The target was a GYD domain-containing protein from a Verrucomicrobiota bacterium: MPTFIMLTKIAPSFTRELLTVEELGREIGVRVRAHCPSVKWTAHYAILGPYDFMDIFEAKDQAEASEVALITSTVGGATTETWGGLPYEKFVEVAKDAAKP

The starting binder was a nanobody, numbered sequentially along its chain rather than by an antibody scheme: QVKLEESGGGLVQAGGSLRLSCAASGSTISDYDIGWFRQAPGKEREFVADIAPSSGQTYYADSVKGRFTIYRDNYKNTVYLQMNSLKPEDTAVYYCNAFDTYTWPQYWGQGTQVTVSS

Computed backbone of the complex, before any changes:
């Protein structure tokens, strides 16, 4: 399955206690499991910088990955930026093929 | 790491009831978000019901609301799915899933077959 990297920024208007952050993560996880059953989370970090969280997941296709992003932005009052990810070994295969005459 | 074992599936007539069990070992079941999913032949796996860690807040798919009840027995380290008013469309393999809300890994059981005859 293709890999996606999602960066999440919680809206300033959604400033809550630490327990609310845990509840937010659970609610996103519940809804993703309900609507996006192929999704496999592979990394979950609170991060430093302009975004608050980074999540790496596998999903069936772009439509399923888009639904993950929509759920996250809807539940979290958040903005998201989602990148397609290609494992480095797969990238090397593609790069070698592209170098062929 | 939690290990999950489903049981309680079987053959039942439409309108009947079954109770599925999801027994956990290796960890405390109330530390996980526990969900039931099902997969009918030729269809994608779909969400059925979920119970939150600690608080026990529950969630249901629209297709099962009012008919299915998820609940947890912390003493037995087990989550149950009570299925009432069963319909032929409920026929599927039912899977239990545990989601660790801190690290986000998930664990699946092997599944239990539910067959509802008309």
């Amino acid at each position: 399955m293709p890999t996606f990297i999602m960066l999440t920024k919680i809206a300033p208007s959604f400033t809550r206690e630490l327990l609310t952050v845990e509840e937010l993560g659970r609610e996103i996880g519940v809804r993703v499991r309900a609507h996006c059953p192929s999704v496999k989370w592979t990394a979950h970090y609170a991060i430093l910088g302009p975004y608050d969280f980074m999540d790496i997941f596998e999903a069936k296709d772009q439509a399923e990955a888009s639904e993950v992003a929509l759920i996250t932005s809807t539940v979290g009052g958040a903005t998201t930026e989602t990148w397609g990810g290609l494992p480095y070994e797969k990238f090397v295969e593609v790069a070698k093929d592209a170098a062929k005459p | 790491q939690v290990k999950l074992e489903e049981s309680g599936g079987g053959l039942v007539q439409a309108g009947g009831s079954l109770r599925l069990s999801c027994a956990a070992s290796g960890s405390t079941i109330s530390d996980y978000d526990i969900g039931w999913f099902r997969q009918a032949p030729g269809k994608e796996r779909e969400f059925v019901a979920d119970i939150a860690p600690s608080s026990g807040q529950t969630y249901y798919a629209d297709s099962v609301k009012g008919r299915f009840t998820i609940y947890r027995d912390n003493y037995k380290n087990t989550v149950y799915l009570q299925m009432n008013s069963l319909k032929p469309e409920d026929t599927a393999v039912y899977y239990c899933n545990a989601f660790d809300t801190y690290t986000w890994p998930q664990y699946w059981g092997q599944g239990t077959q539910v067959t509802v005859s008309s």

The site comprised a helical stretch of the target from Glu22 to Ala34, the strand residues Trp41, His44 and Asp55, and the loop residues Pro37, Val39 and Lys60. All structures and outcomes here were predicted by computation, and none was checked by experiment. Every replacement was made in the binder, on the best design so far, called the parent.

Trial 1 changed Asp33 to Glu in CDR1 and Trp104 to Tyr in CDR3. The aspartate had formed salt bridges with the target's Arg26 and Arg33, while the tryptophan lay against its Gly25, Trp41, His44 and Asp55. The modelled interface deteriorated, and no reliable pose emerged. The longer acid may have fitted the arginines poorly, but the two effects could not be separated.

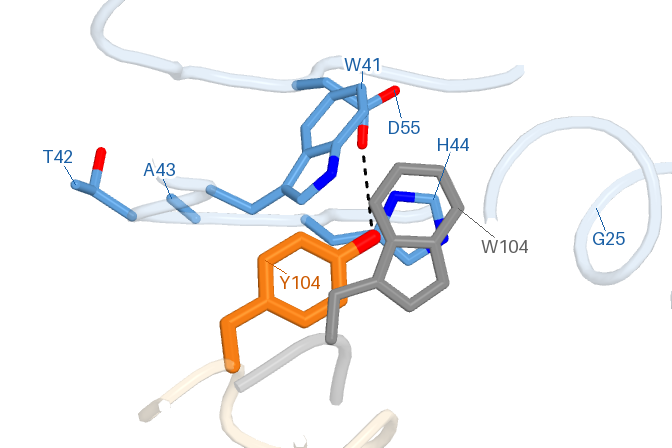
Trp104 to Tyr near the target's Gly25, Trp41, His44 and Asp55, with the old side chain gray, the new one orange and target residues blue. In every panel, a dashed line is a polar contact in that particular model; the text follows the consensus of the predictions, so the two can differ.

Trial 2 combined Asp33 to Glu and Trp104 to Tyr with Ile34 to Met, at a CDR1 residue that only grazed the target's Arg33. Again the modelled interface deteriorated. The binder could not be placed with confidence, so methionine had not rescued the pair.

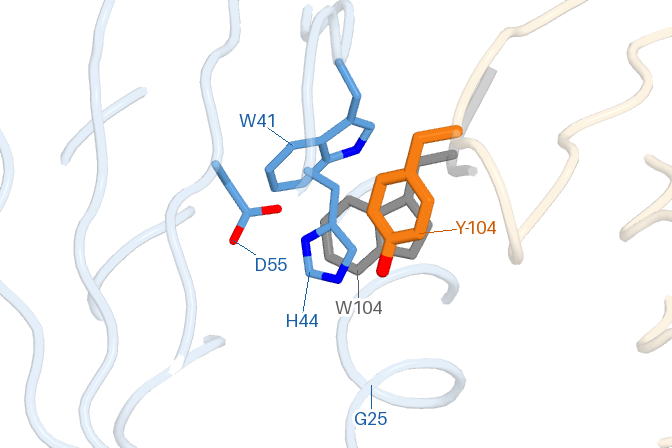
Trp104 to Tyr beside the target's Gly25, Trp41, His44 and Asp55.

Trial 3 introduced Asp50 to Arg in CDR2, with Asn97 to His and Thr101 to Ser in CDR3. Asp50 had made a salt bridge and Asn97 a hydrogen bond to the target's Arg33, and Thr101 rested on its Arg26. The modelled interface deteriorated, leaving the pose uncertain. Placing a positive charge opposite Arg33 was a plausible cause.

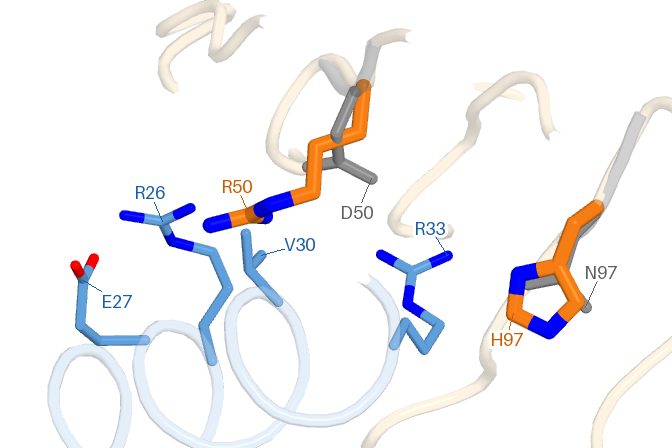
Asp50 to Arg and Asn97 to His, laid onto the parent's pose near the target's Arg26, Glu27, Val30 and Arg33.

Trial 4 changed only Pro105 to Lys, at a CDR3 position with no lasting target contact. The modelled interface improved greatly, and this became the parent. The lysine made no steady contact either, but the binder's Trp104 now reached the target's Ile28, and its Tyr59 reached Ala34. Removing proline's backbone constraint may have let the loop settle better.

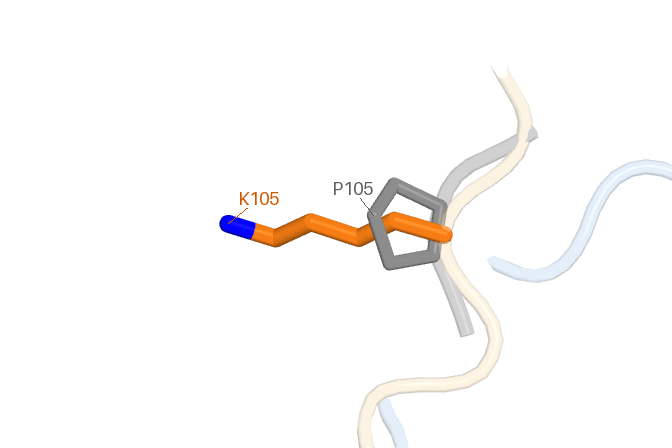
Pro105 to Lys, with no target residue close enough to be drawn.

Trial 5 paired Ile34 to Met with Trp104 to Tyr. The isoleucine brushed the target's Arg33; the tryptophan hydrogen-bonded to the Gly25 backbone and lay against Gly25, Ile28, Trp41, His44 and Asp55. The modelled interface improved, and both replacements were kept.

Tyr104 preserved the hydrogen bond and touched Gly29 while giving up Ile28 and Asp55; Met34 remained peripheral. The binder's Asp50 gained a salt bridge to Arg26, although Asp33 lost its bridge to Arg33 and Gln106 its bond to the Val39 backbone. Glycines leave a helix surface open, which probably suited a flat ring. Since trial 2 had contained this pair, the difference lay in keeping Asp33, having Lys105, or both.

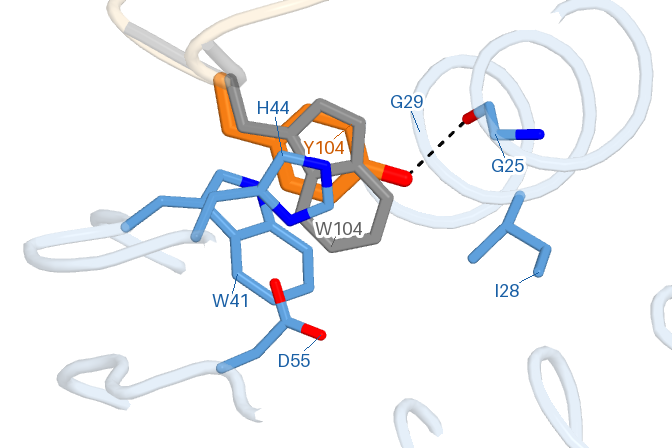
Trp104 to Tyr among the target's Gly25, Ile28, Gly29, Trp41, His44 and Asp55.

Trial 6 tried Ala52 to Glu in CDR2 and Asn97 to Gln. The alanine skimmed the target's Arg26, and the asparagine hydrogen-bonded to Arg33. The modelled interface held about level, and the parent stayed. Gln97 kept the bond and added packing, while Glu52 came near the like-charged Glu27 of the target. Elsewhere, the binder's Phe99 regained Trp41 and Gln106 regained Val39, but the bridge from Asp50 to Arg26 disappeared. Gains and losses may have cancelled.

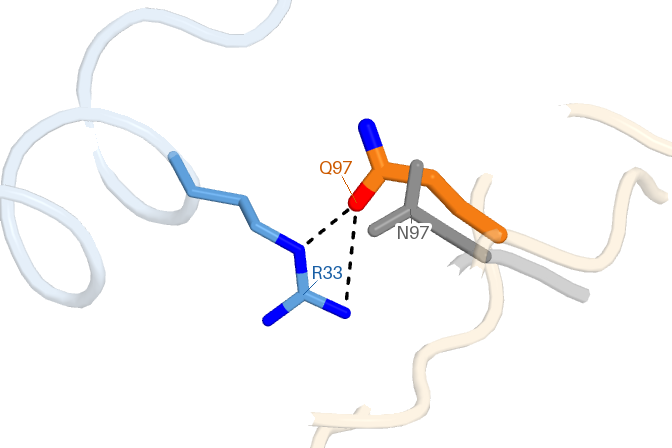
Asn97 to Gln beside the target's Arg33.

Trial 7 changed Ala52 to Ser alone, at the edge of the target's Arg26. This left the modelled interface essentially unchanged, and serine was not adopted. It made equally little contact, its hydroxyl apparently finding no partner, and Asp50 again let go of Arg26.

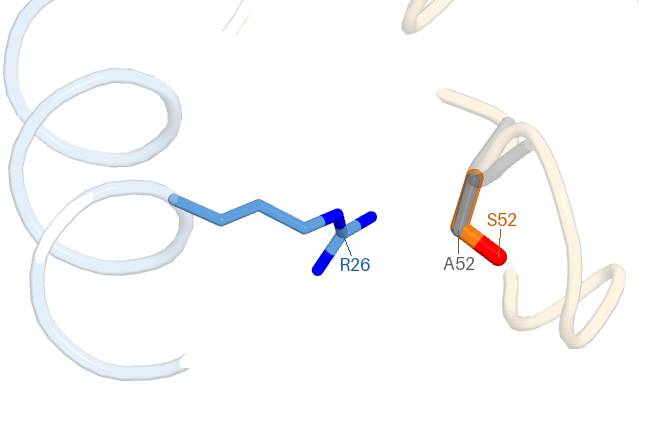
Ala52 to Ser near the target's Arg26.

Trial 8 brought together Gly35 to Ile in CDR1, and Phe99 to Pro and Tyr102 to His in CDR3. Gly35 lay just within reach of the target's Arg33, Phe99 covered Gly29 and Arg33, and Tyr102 hydrogen-bonded to Glu22. The modelled interface deteriorated sharply, with no dependable pose. Losing the phenyl ring and adding bulk near Arg33 could each have contributed.

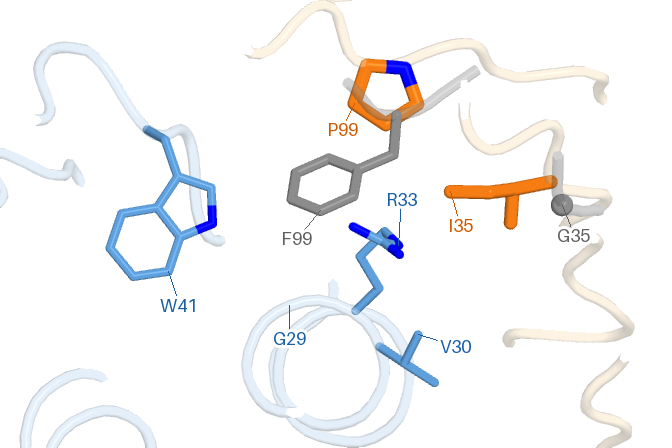
Phe99 to Pro and Gly35 to Ile near the target's Gly29, Val30, Arg33 and Trp41.

Trial 9 made the replacements Gly35 to Arg, Pro53 to Phe and Phe99 to His. Pro53, in CDR2, had only a glancing contact with the target's Arg26, and the other two sat by Arg33. A large deterioration of the modelled interface followed, and the pose was unresolved. As in trial 8, crowding at position 35 and loss of hydrophobic cover at 99 were likely but inseparable causes.

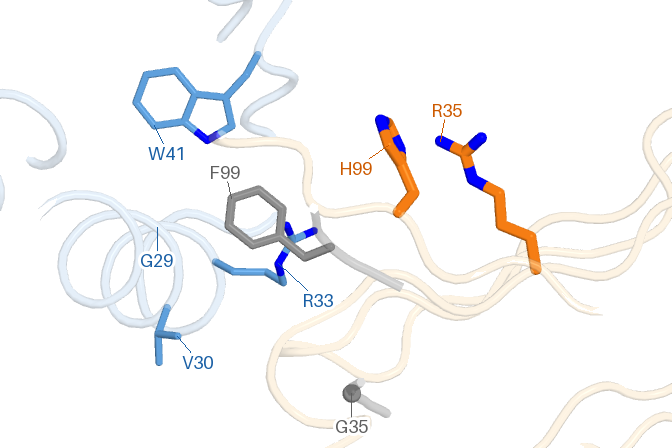
Phe99 to His and Gly35 to Arg near the target's Gly29, Val30, Arg33 and Trp41.

Trial 10 changed Tyr104 to Arg, replacing the ring that lay over the target's Gly25, Gly29, Trp41 and His44. The modelled interface deteriorated. Arginine retained Trp41 and His44 and formed a salt bridge with Asp55, but lost both glycines, including the bond to Gly25. The new charge pair apparently could not replace the ring's fit against the helix.

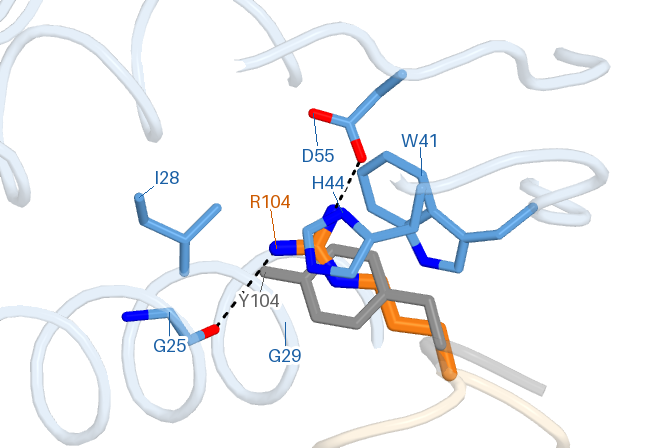
Tyr104 to Arg among the target's Gly25, Ile28, Gly29, Trp41, His44 and Asp55.

Trial 11 removed hydroxyls through Tyr102 to Phe and Tyr104 to Phe. The tyrosines had hydrogen-bonded to the target's Glu22 and Gly25 backbone, respectively. Here the modelled interface deteriorated severely. Both bonds vanished, Phe102 scarcely reached Glu22, and Phe104 lost Gly29. At least one hydroxyl probably helped to seat CDR3.

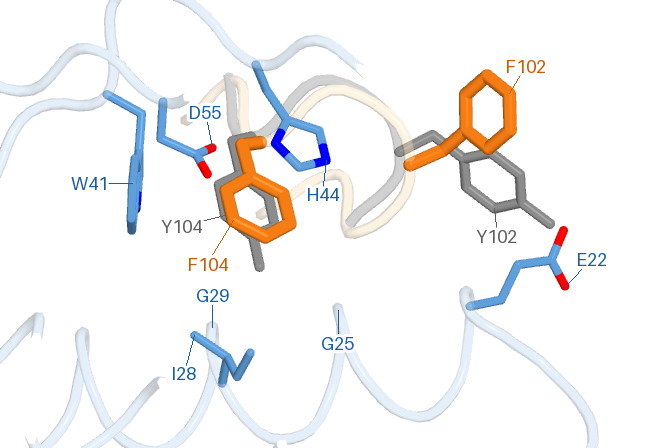
Tyr102 to Phe and Tyr104 to Phe near the target's Glu22, Gly25, Gly29, Trp41 and His44.

Trial 12 tested Ala52 to Asn, again on the fringe of the target's Arg26. There was no appreciable change in the modelled interface, and the parent stood. Asparagine hardly engaged the arginine. The bridge from Asp50 to Arg26 dropped out here too, suggesting it was worth little.

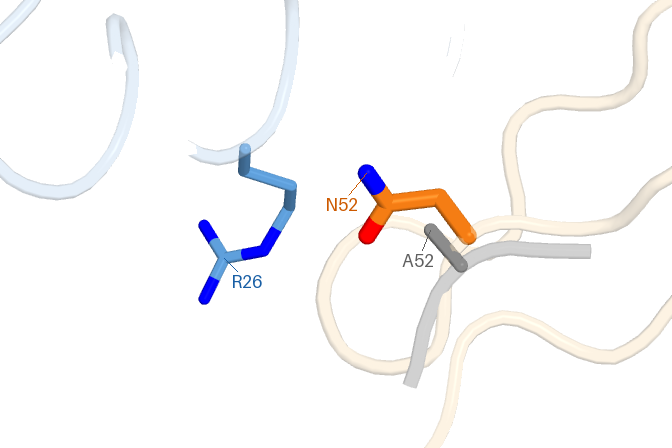
Ala52 to Asn near the target's Arg26.

Trial 13 combined Asp50 to Gly with Asn97 to Tyr. Both original residues held the target's Arg33, and Asp50 also reached Arg26. The modelled interface deteriorated greatly, and no trustworthy pose was found. Removing the acid while swapping a small amide for a bulky ring probably dismantled the polar setting around Arg33.

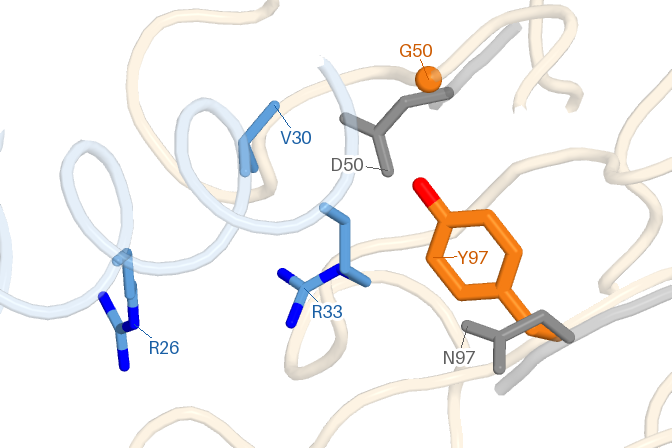
Asp50 to Gly and Asn97 to Tyr near the target's Arg26, Val30 and Arg33.

Trial 14 changed Ala52 to Ile and Thr101 to Gly. The alanine touched the target's Arg26 lightly and the threonine more fully. The modelled interface deteriorated. Ile52 found Val30, but Gly101 kept little contact with Arg26, and the binder's Tyr104 lost Gly29. Glycine may have loosened CDR3, though isoleucine could have shared the blame.

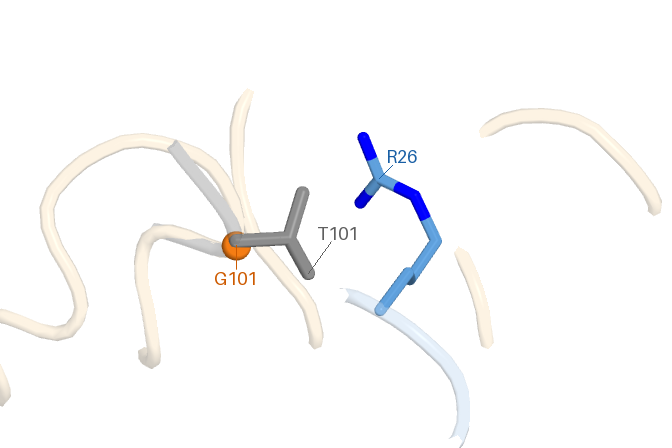
Thr101 to Gly beside the target's Arg26.

Trial 15 introduced Gln57 to Glu in CDR2, Thr101 to Ser and Tyr102 to Leu. Gln57 had no steady partner, Thr101 leaned on the target's Arg26, and Tyr102 packed against and hydrogen-bonded to Glu22. The modelled interface improved, and all three were carried forward.

Ser101 still met Arg26, Leu102 lay against Glu22, and the binder's Phe99 gained Val30, while Asp50 released Arg26. Glu57 made no steady contact, though its charge may have complemented the arginines from a distance. No single replacement could be credited, but the hydrogen bond to Glu22 was dispensable here, pointing toward Tyr104 as the more important hydroxyl in trial 11.

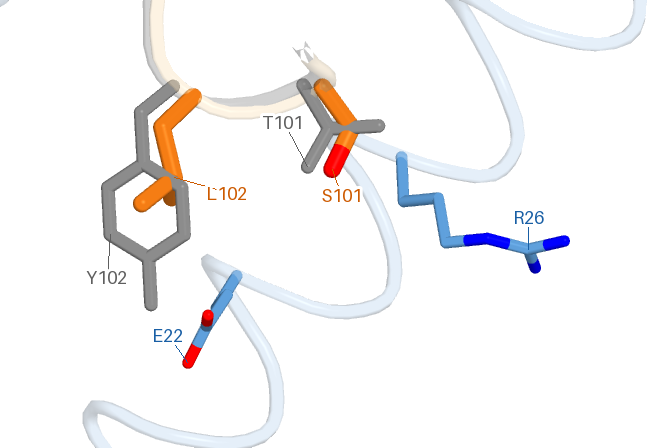
Tyr102 to Leu and Thr101 to Ser beside the target's Glu22 and Arg26.

Trial 16 paired Asp33 to His with Thr103 to Tyr in CDR3. The aspartate bridged to the target's Arg26, touched Val30 and made a backbone hydrogen bond with Arg33; the threonine just brushed His44. The modelled interface deteriorated markedly. His33 lay against Arg26 and Val30 without either polar link, and Tyr103 added little. The binder's Tyr104 also lost its hydrogen bonds to the helix, so losing the acid may have unsettled the wider interface.

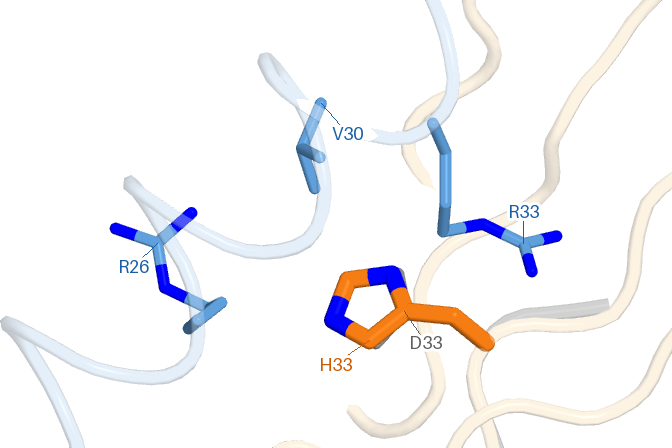
Asp33 to His near the target's Arg26, Val30 and Arg33.

Trial 17 revisited Tyr104 to Arg, with the tyrosine now hydrogen-bonded to the backbone of the target's Gly25 and Gly29. The modelled interface deteriorated once more. Arginine bridged to Asp55 and this time kept the bond to Gly25, yet still lost the packing on both glycines, which suggested that the ring itself mattered.

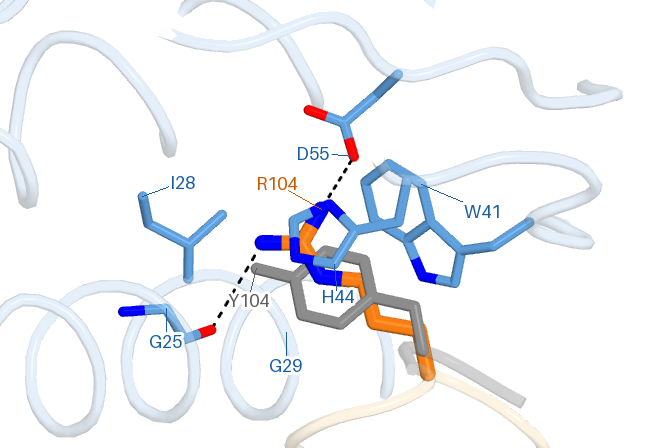
Tyr104 to Arg beside the target's Gly25, Ile28, Gly29, Trp41, His44 and Asp55.

The best design came from trial 15 and carried Ile34 to Met, Gln57 to Glu, Thr101 to Ser, Tyr102 to Leu, Trp104 to Tyr and Pro105 to Lys. Its modelled interface was confidently placed and greatly improved over the start: QVKLEESGGGLVQAGGSLRLSCAASGSTISDYDMGWFRQAPGKEREFVADIAPSSGETYYADSVKGRFTIYRDNYKNTVYLQMNSLKPEDTAVYYCNAFDSLTYKQYWGQGTQVTVSS

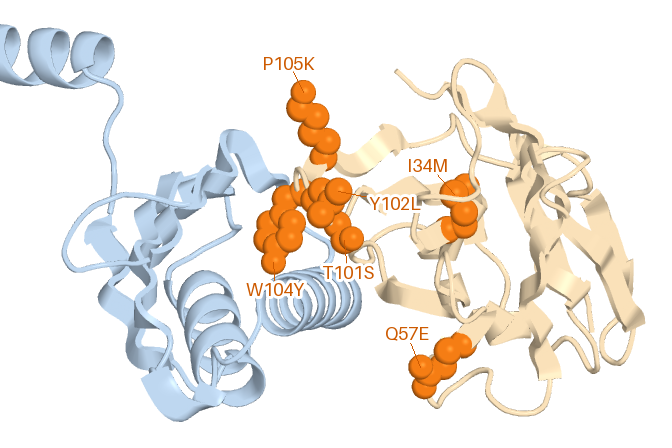
The final complex, with the target pale blue, the binder pale orange and side chains that differ from the start as orange spheres.

For this target, the predictions favored binder aspartates at 33 and 50 facing Arg26 and Arg33, with an amide at 97 and phenylalanine at 99. At 104 they favored an aromatic ring able to donate a hydrogen bond, lying against the target's Gly25, Gly29, Trp41 and His44. Lysine was strongly preferred to proline at 105, serine and leucine served at 101 and 102, and position 52 tolerated serine or asparagine without gain. The framework's Phe37, Phe47 and Glu44, never varied, met the target's Arg33, Ala34 and Lys60, respectively. The predictions argued against arginine at 104 and, on the evidence of combined replacements only, against changing either aspartate, crowding position 35, giving up Phe99 or placing glycine at 101.